# Designing an antibody against an archaeal DNA methyltransferase

The starting design is an antibody Fv set against an archaeal methylated-DNA--protein-cysteine methyltransferase. All structures and outcomes here are computed, and none has been tested experimentally.

Target: MGKLKYSTLKEITYTLLQLVPIGKVTTYKLLSEIVGKSPRLIGKVLAENKEIIVIPCHRVIKHSGDIGGYSLGIEFKKKLLEIEGLKICKIGNKLVVSKKNIVNLKEILELR

Starting design: VH: DVQLKQSGPGLVQPSQSLSITCTVSGFSLTKYDVHWVRQSPGKGLEWLGVIINYGLTAYNAAFISRLTISKDNSKSQVFFKMNSLQANDTGIYYCGREEHGPKLDYWGQGTSVTVSS VL: DIQMTQTTSSLSASLGDRVTISCRASQDIDFYVNWYQQKPDGTVKLLIYYADDLASGVPSRFSGSGSGTDYSLTISNLEQEDIATYFCQQGYNLPATFGGGTKLEIK

This is the structural model for those sequences.
């Protein structure tokens, strides 16, 4: 695997996100595993998304179920997910969704 | 070249409104977000709000009742209006561009605002 | 709101020195920290974003580090032009919040 341009990494990541349907989420860990880059780099790429209507970066959560941060704030992310039908619970300082809502992007890609 | 140039009055009477226009060049308001931040002697740097590329706004809760941010994409202008100014609103008001995540990579020159009785 | 604390309000150092400015968040902010330089004339410039990425046009003597709640800006080989106030800012959640600043003087 040669050195991947950062702009190409962004395009690949954003394209993968478009496979995540309304009412479902994916994780930094799953994206990291598919793209072959660290979850931290995935987080940076998602924070740089300027096409929030088309590219659903709000559907990316931590593996634990913690919805994590969002460029327009965590409350806005919570509202977007709730509109899409997810139930979000507050546990301590964290907002959490059930892991049952995680779509397995690896399985989707392998069926092709 | 990316530039943000600010206009607006420097002296405001108490209870009056502050209006600042941030005129941008070198980028499109349809692709970049513009934030507003002020700096005051008592509270340092405070984030006030943002208008994103799609025109959606978010405001700091402390200012939401008296602050309106809007823009005209075709004129490359972002408008800041804050009502009911008091002495503790004295400070320097900045507009800033967000590119590539929640950071301000280019700032306007600042608008010094003094609220006097 | 996430509080950002810069416990050192001012620093004095010599030309050529290495200086580290610290910033602590009231919660984990997941590398979403930016560093800004404010010159005495009020102009503000982004130095570091996402904890350790160098902004365009910024000299490599500036670097960032940290994780979780604790982050730092390091300036190596101090130059006269580095006289400024340095602010950290979290971008993890709205409202964005800033540290109180650290004023750097060259003695």
């Amino acid at each position: 695997m040669g050195k991947l341009k950062y702009s190409t990494l962004k395009e690949i990541t954003y394209t993968l996100l478009q496979l995540v349907p309304i009412g479902k989420v994916t994780t930094y860990k799953l994206l990291s595993e598919i793209v072959g880059k660290s979850p931290r780099l995935i987080g940076k790429v998602l924070a740089e998304n300027k096409e929030i209507i088309v590219i659903p970066c709000h559907r990316v959560i931590k593996h634990s179920g913690d919805i994590g941060g969002y460029s327009l704030g965590i409350e806005f992310k919570k509202k977007l997910l709730e509109i899409e039908g997810l139930k979000i619970c507050k546990i301590g300082n964290k907002l959490v969704v059930s892991k049952k809502n995680i779509v397995n992007l690896k399985e989707i890609l392998e069926l092709r | 070249d990316v530039q943000l140039k600010q206009s607006g009055p420097g002296l405001v009477q108490p209870s009056q409104s502050l209006s600042i226009t941030c005129t941008v060049s070198g980028f499109s308001l349809t692709k970049y977000d513009v934030h507003w931040v002020r700096q005051s002697p008592g509270k340092g740097l405070e984030w006030l709000g943002v208008i994103i590329n799609y025109g959606l706004t978010a405001y700091n809760a402390a200012f939401i009742s008296r602050l309106t941010i809007s823009k005209d994409n075709s004129k490359s202008q972002v408008f800041f209006k804050m009502n009911s100014l008091q002495a503790n609103d004295t400070g320097i008001y900045y507009c800033g561009r967000e590119e590539h995540g929640p950071k301000l990579d280019y700032w306007g020159q600042g608008t010094s605002v003094t609220v006097s009785s | 709101d996430i509080q950002m604390t810069q416990t050192t309000s001012s620093l004095s150092a010599s030309l050529g020195d290495r200086v580290t400015i610290s910033c602590r968040a009231s919660q984990d902010i997941d590398f979403y920290v930016n560093w800004y330089q404010q010159k005495p004339d009020g102009t503000v410039k982004l130095l570091i974003y996402y904890a350790d990425d160098l902004a365009s046009g910024v000299p490599s003597r500036f670097s960032g580090s940290g994780s979780g709640t604790d982050y730092s800006l390091t300036i190596s080989n101090l130059e006269q032009e580095d006289i400024a106030t340095y602010f950290c800012q979290q971008g993890y959640n709205l409202p964005a919040t800033f540290g109180g600043g650290t004023k750097l003087e060259i003695k």

Numbering runs sequentially along each chain. The heavy chain meets the target's loops at Lys50 to Ile53 and at Leu72. The light chain lies against the target helix bearing Arg40 and Lys44, and reaches Lys62 and the stretch from Gly68 to Ile74.

Each variant is compared with the parent sequence, the best design so far, and replaces it only if predicted to bind better.

## Around the target's Lys50 and Leu72

Problem: What happens on swapping heavy Tyr54 to Ser and heavy His100 to Phe?

Solution: Computed binding goes down sharply. In the parent, Tyr54 hydrogen-bonds to target Glu51 and lies along Glu51 to Ile53, while His100 rests on target Glu48. Serine probably covers too little, and phenylalanine offers an acid no polar partner. The variant has no reliable placement, so its contacts are unknown.

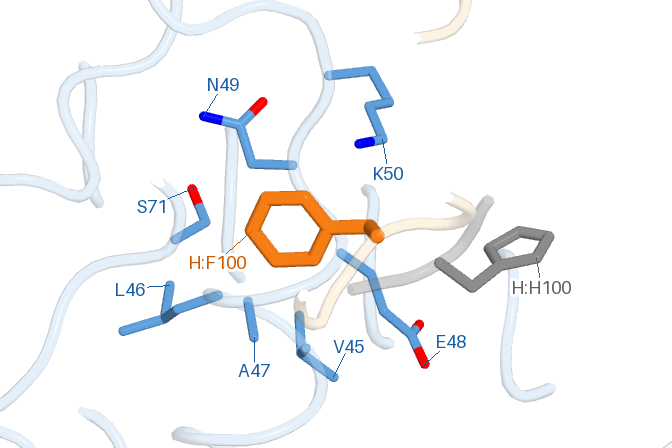
Heavy His100 to Phe near target Ala47, Glu48 and Lys50, overlaid on the parent's pose, with the old side chain gray, the new one orange and the target blue. Dashes in these pictures mark polar contacts in a single prediction; some don't hold up in repeat predictions, and the text doesn't count them.

Problem: How do heavy Asn53 to Trp and light Asp52 to Ser fare?

Solution: Predicted affinity is far lower, and the pose becomes uncertain. Asn53 had hydrogen-bonded to the backbone of target Lys50, and Asp52 had formed a salt bridge with target Arg40. Tryptophan's bulk, the lost charge or both could be responsible.

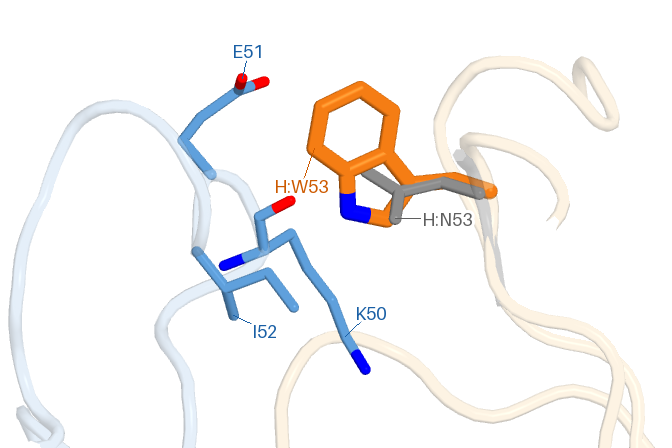
Heavy Asn53 to Trp beside target Lys50, Glu51 and Ile52, overlaid on the parent's pose.

Problem: What follows from heavy Asp33 to Phe and light Asp30 to Leu?

Solution: This is a much poorer predicted binder, with no dependable pose. The parent's aspartates pair with target Lys50 and Lys62, respectively. Hydrophobic replacements plausibly leave those charged amines without polar partners.

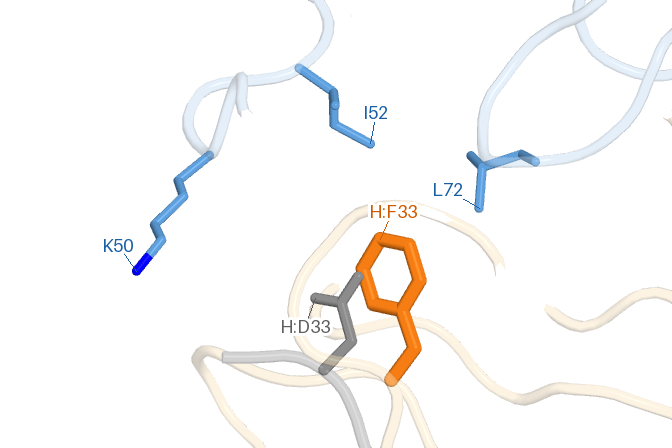
Heavy Asp33 to Phe with target Lys50, Ile52 and Leu72.

Problem: What about heavy Ala58 to Leu with light Gly91 to Ala?

Solution: Computed binding goes up, and this becomes the parent sequence. Leu58 reaches target Leu72, where alanine made no lasting contact, while position 91 stays off the target. Heavy Asp33 and Glu98 lose their salt bridges to target Lys50. Added hydrophobic packing may outweigh that loss, though neither swap is tested alone.

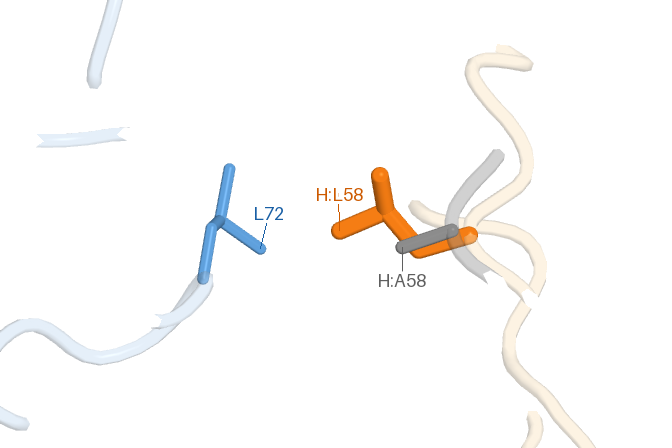
Heavy Ala58 to Leu beside target Leu72.

## Across both chains

Problem: What comes of heavy Tyr54 to Asp and light Tyr50 to Met?

Solution: The variant scores far below the parent and cannot be placed reliably. Tyr50 had lain against target Arg40 and Lys44 and hydrogen-bonded to the helix backbone, which methionine's side chain is poorly equipped to do. Asp54 gives up a ring on target Ile52 and Ile53 and may repel Glu51.

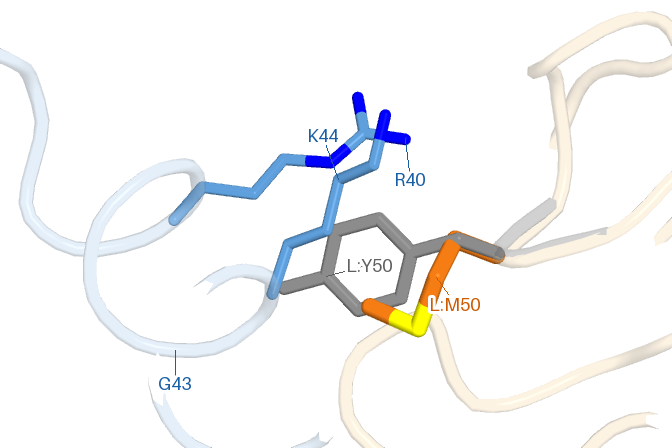
Light Tyr50 to Met near target Arg40, Gly43 and Lys44, overlaid on the parent's pose.

Problem: Where do heavy Tyr32 to Asp and light Asn93 to Asp lead?

Solution: Predicted affinity is higher, and both swaps carry forward. Asp93 keeps asparagine's packing and backbone hydrogen bond at target Ile74. Tyr32 only grazed target Lys50, and Asp32 makes no stable contact. Meanwhile, heavy Asp33 regains its Lys50 salt bridge and heavy Pro102 settles on target Ala47. Extra negative charge may suit this basic surface.

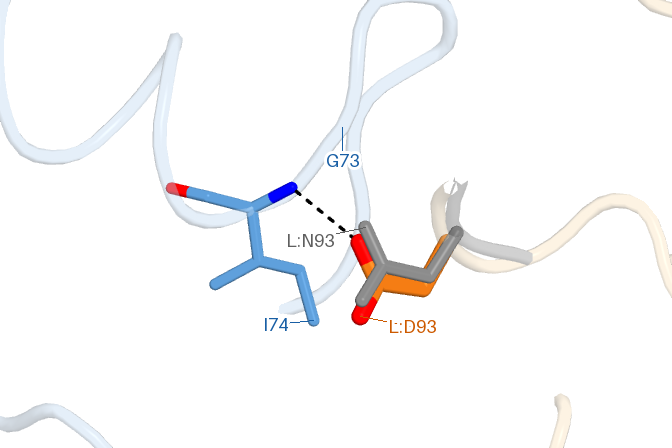
Light Asn93 to Asp with target Gly73 and Ile74.

Problem: What is the effect of heavy Ile52 to Glu and heavy Pro102 to Phe?

Solution: Computed binding drops steeply, leaving no trustworthy pose. Ile52 had nestled against target Leu72, likely a poor place for a charge. Phenylalanine may also be too large for proline's spot on target Ala47.

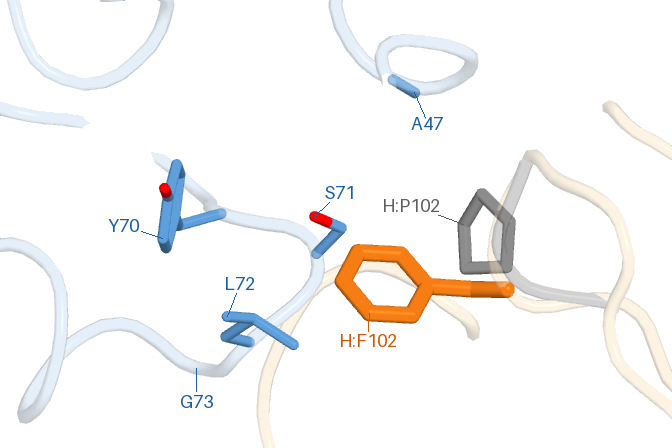
Heavy Pro102 to Phe near target Ala47 and Tyr70 to Gly73, overlaid on the parent's pose.

Problem: And heavy Pro102 to Gly with heavy Leu104 to Ile?

Solution: Predicted affinity is about level, so the parent stays. Glycine gives up the contact with target Ala47, and position 104 remains uninvolved. Target Lys50 changes its salt bridge from heavy Asp33 to Asp32 and gains hydrogen bonds to the backbones of heavy Lys31 and Glu99, perhaps compensating.

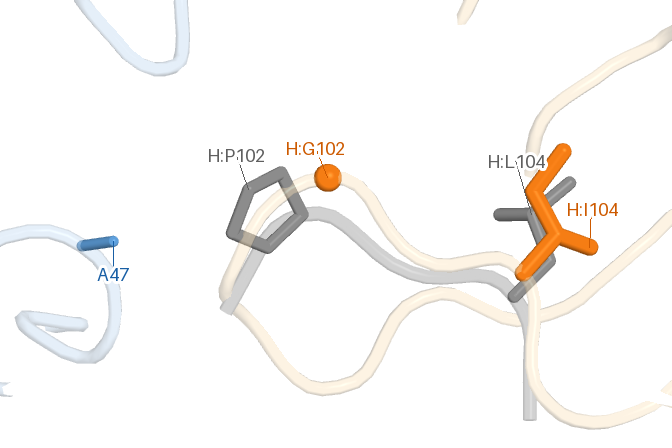
Heavy Pro102 to Gly and Leu104 to Ile, with target Ala47.

## The light-chain loops

Problem: What do light Asp30 to Gln and light Asp52 to Tyr do?

Solution: Computed binding hardly moves, and the parent is kept. Both residues lose their salt bridges, but Gln30 hydrogen-bonds to target Lys62 and Tyr52 leans on target Arg40. Light Asp28 and Asp53 take over the respective bridges, suggesting that neighboring acids can stand in.

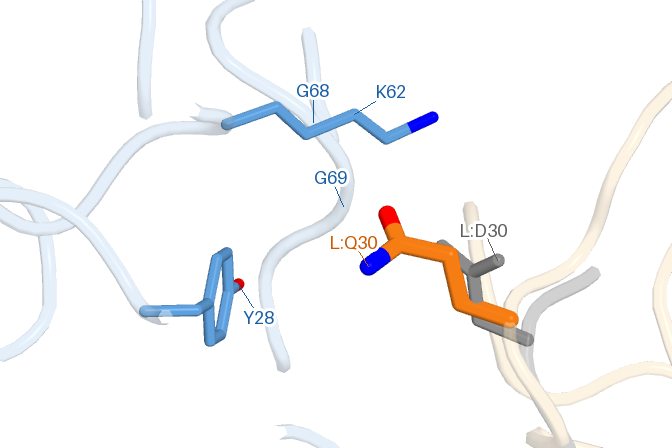
Light Asp30 to Gln with target Tyr28, Lys62, Gly68 and Gly69.

Problem: How does the design respond to light Tyr92 to Leu and light Asp93 to Gln?

Solution: It scores far below the parent. Tyr92 had covered target Gly68, Gly69 and Ile74, hydrogen-bonding to Lys62 and the Gly69 backbone. Leucine keeps only the Gly69 packing, and the longer Gln93 loses the hydrogen bond to Ile74, merely brushing the loop. A flat ring probably suits these glycines, whose backbone lies exposed.

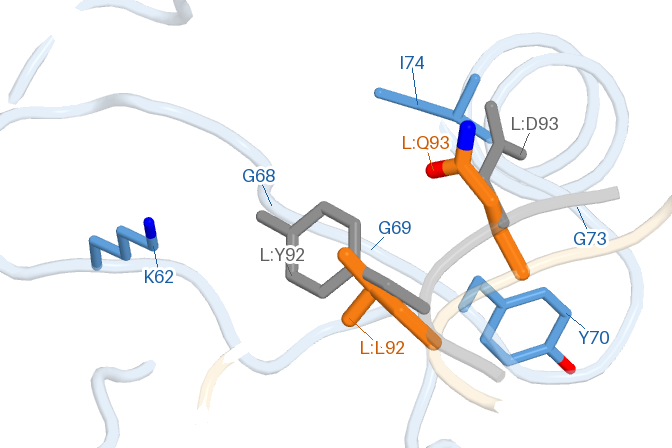
Light Tyr92 to Leu and Asp93 to Gln along target Lys62, Gly68 to Tyr70, Gly73 and Ile74.

Problem: What results from light Tyr50 to Gly and light Asp53 to Glu?

Solution: Predicted affinity is much lower. Glu53 preserves the salt bridge to target Lys44, but Gly50 retains only its backbone hydrogen bond to target Arg40. Light Asp30 also loses target Lys62, and light Tyr32 leaves target Ala47. The missing ring seems the likelier cause.

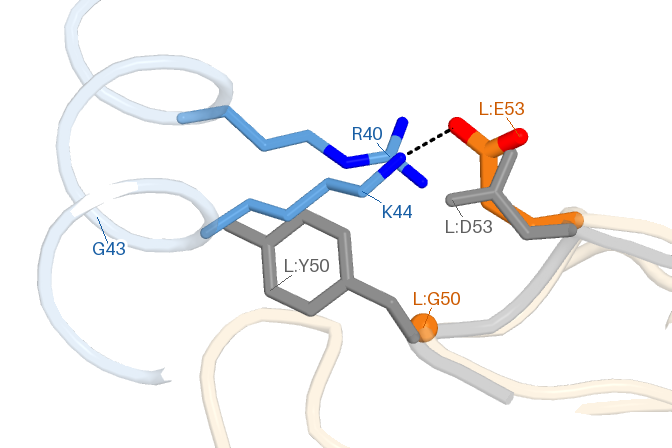
Light Tyr50 to Gly and Asp53 to Glu against target Arg40, Gly43 and Lys44.

Problem: What happens with light Asp52 to Val and light Tyr92 to Arg?

Solution: Computed binding goes down. Valine only skims target Arg40, where aspartate formed a salt bridge. Arg92 loses tyrosine's hold on the glycine loop and brings positive charge close to target Lys62, which probably repels it.

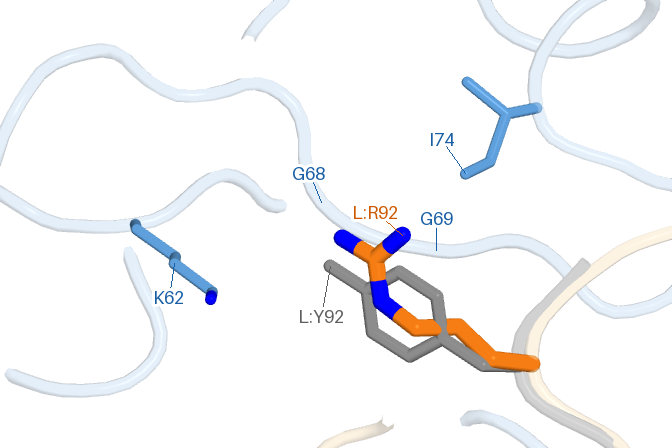
Light Tyr92 to Arg near target Lys62, Gly68, Gly69 and Ile74.

Problem: How do light Tyr32 to His and light Tyr50 to Arg compare with the parent?

Solution: They make a poorer predicted binder. His32 loses tyrosine's hydrogen bond to the target Gly43 backbone and its packing on Ala47, which heavy Pro102 also leaves. Arg50 keeps its backbone bond to target Arg40 and still touches Lys44, but loses the other helix contacts. Tyrosine's reach and hydroxyl appear useful at both positions.

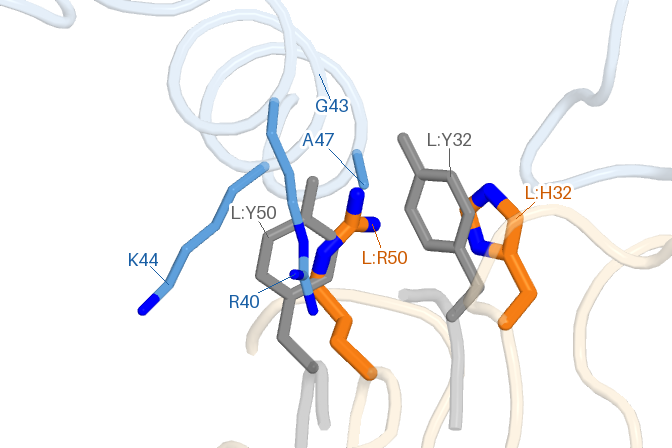
Light Tyr50 to Arg and Tyr32 to His with target Arg40, Gly43, Lys44 and Ala47.

## The Lys50 loop and the second light-chain loop

Problem: What comes of heavy Asp33 to Asn, Glu98 to Ala and Pro102 to Gly, together with light Ala55 to Gln?

Solution: Predicted affinity is higher, making this the parent sequence. None of the new residues holds a steady target contact. Asp33's salt bridge and Glu98's faint contact with target Lys50 disappear, as does Pro102's packing on target Ala47. Heavy Asp32 and Glu99 now pair with Lys50. Heavy Tyr54 trades its hydrogen bond to target Glu51 and packing on Ile53 for a bond to the Ile52 backbone. The gain may come from this rearrangement, but no single swap can be credited.

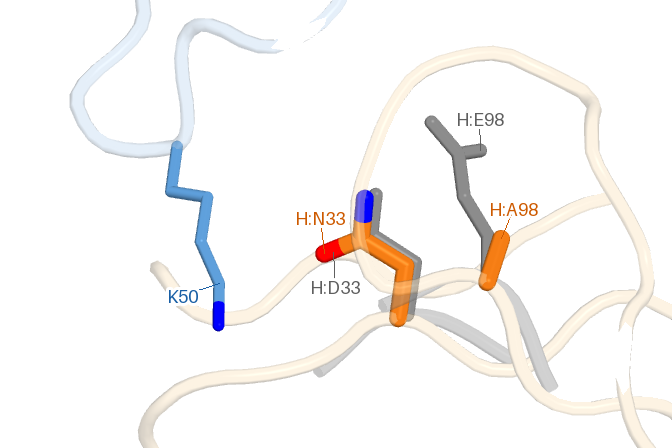
Heavy Asp33 to Asn and Glu98 to Ala around target Lys50.

Problem: What about heavy Tyr54 to Gly, together with light Tyr49 to Trp, Asp52 to Thr and Asp93 to Tyr?

Solution: Computed binding goes down heavily. Gly54 loses its hold on target Glu51 and Ile52, and heavy Asn53 lets go of the target Lys50 backbone. Tyr93 still touches target Ile74 but without the hydrogen bond, and Thr52 reduces the salt bridge with target Arg40 to a hydrogen bond. Trp49 packs against target Lys44 and Glu48, where tyrosine just grazed Lys44, but this apparently cannot offset the losses.

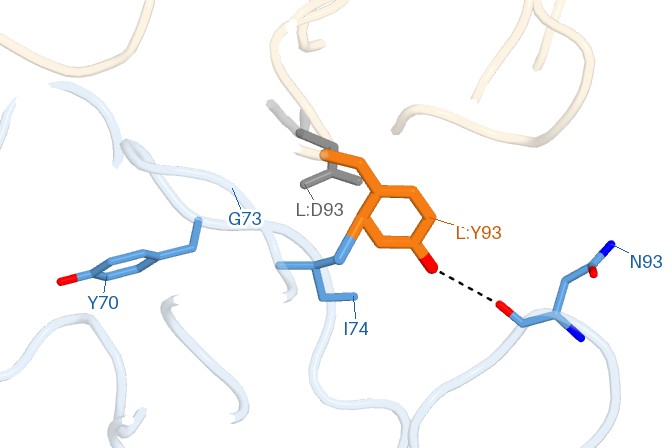
Light Asp93 to Tyr near target Tyr70, Gly73 and Ile74.

## What the target wants

The best design is a far better predicted binder than the start, with a confidently modelled interface. It carries heavy Asp32, Asn33, Leu58, Ala98 and Gly102, and light Gln55, Ala91 and Asp93.

Final design: VH: DVQLKQSGPGLVQPSQSLSITCTVSGFSLTKDNVHWVRQSPGKGLEWLGVIINYGLTLYNAAFISRLTISKDNSKSQVFFKMNSLQANDTGIYYCGRAEHGGKLDYWGQGTSVTVSS VL: DIQMTQTTSSLSASLGDRVTISCRASQDIDFYVNWYQQKPDGTVKLLIYYADDLQSGVPSRFSGSGSGTDYSLTISNLEQEDIATYFCQQAYDLPATFGGGTKLEIK

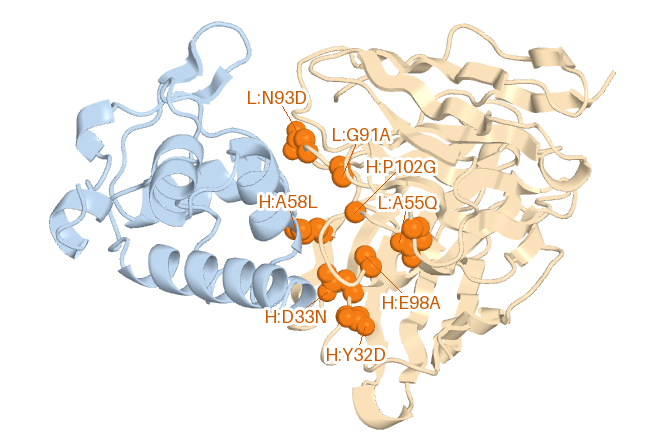
The final complex, with the target pale blue, the binder pale orange and the changed side chains as orange spheres.

The predictions favor tyrosines that both pack and hydrogen-bond to target backbone: heavy Tyr54 at Ile52, light Tyr32 and Tyr50 on the helix, and light Tyr92 on the glycine loop. Every variant replacing one scores lower, although always alongside other swaps.

They also favor acids facing the target's positive charges: heavy Asp32 and Glu99 at Lys50, and light Asp30, Asp52 and Asp53 at Lys62, Arg40 and Lys44. Which acid supplies the charge can vary. Short polar side chains, heavy Asn53 and light Asp93, suit the backbone of target Lys50 and Ile74. Target Leu72 suits aliphatic partners, here heavy Ile52, heavy Leu58 and light Leu94.

The predictions argue against charge beside target Leu72, positive charge near target Lys62, and bulky residues at heavy 33, 53 and 102 or light 93.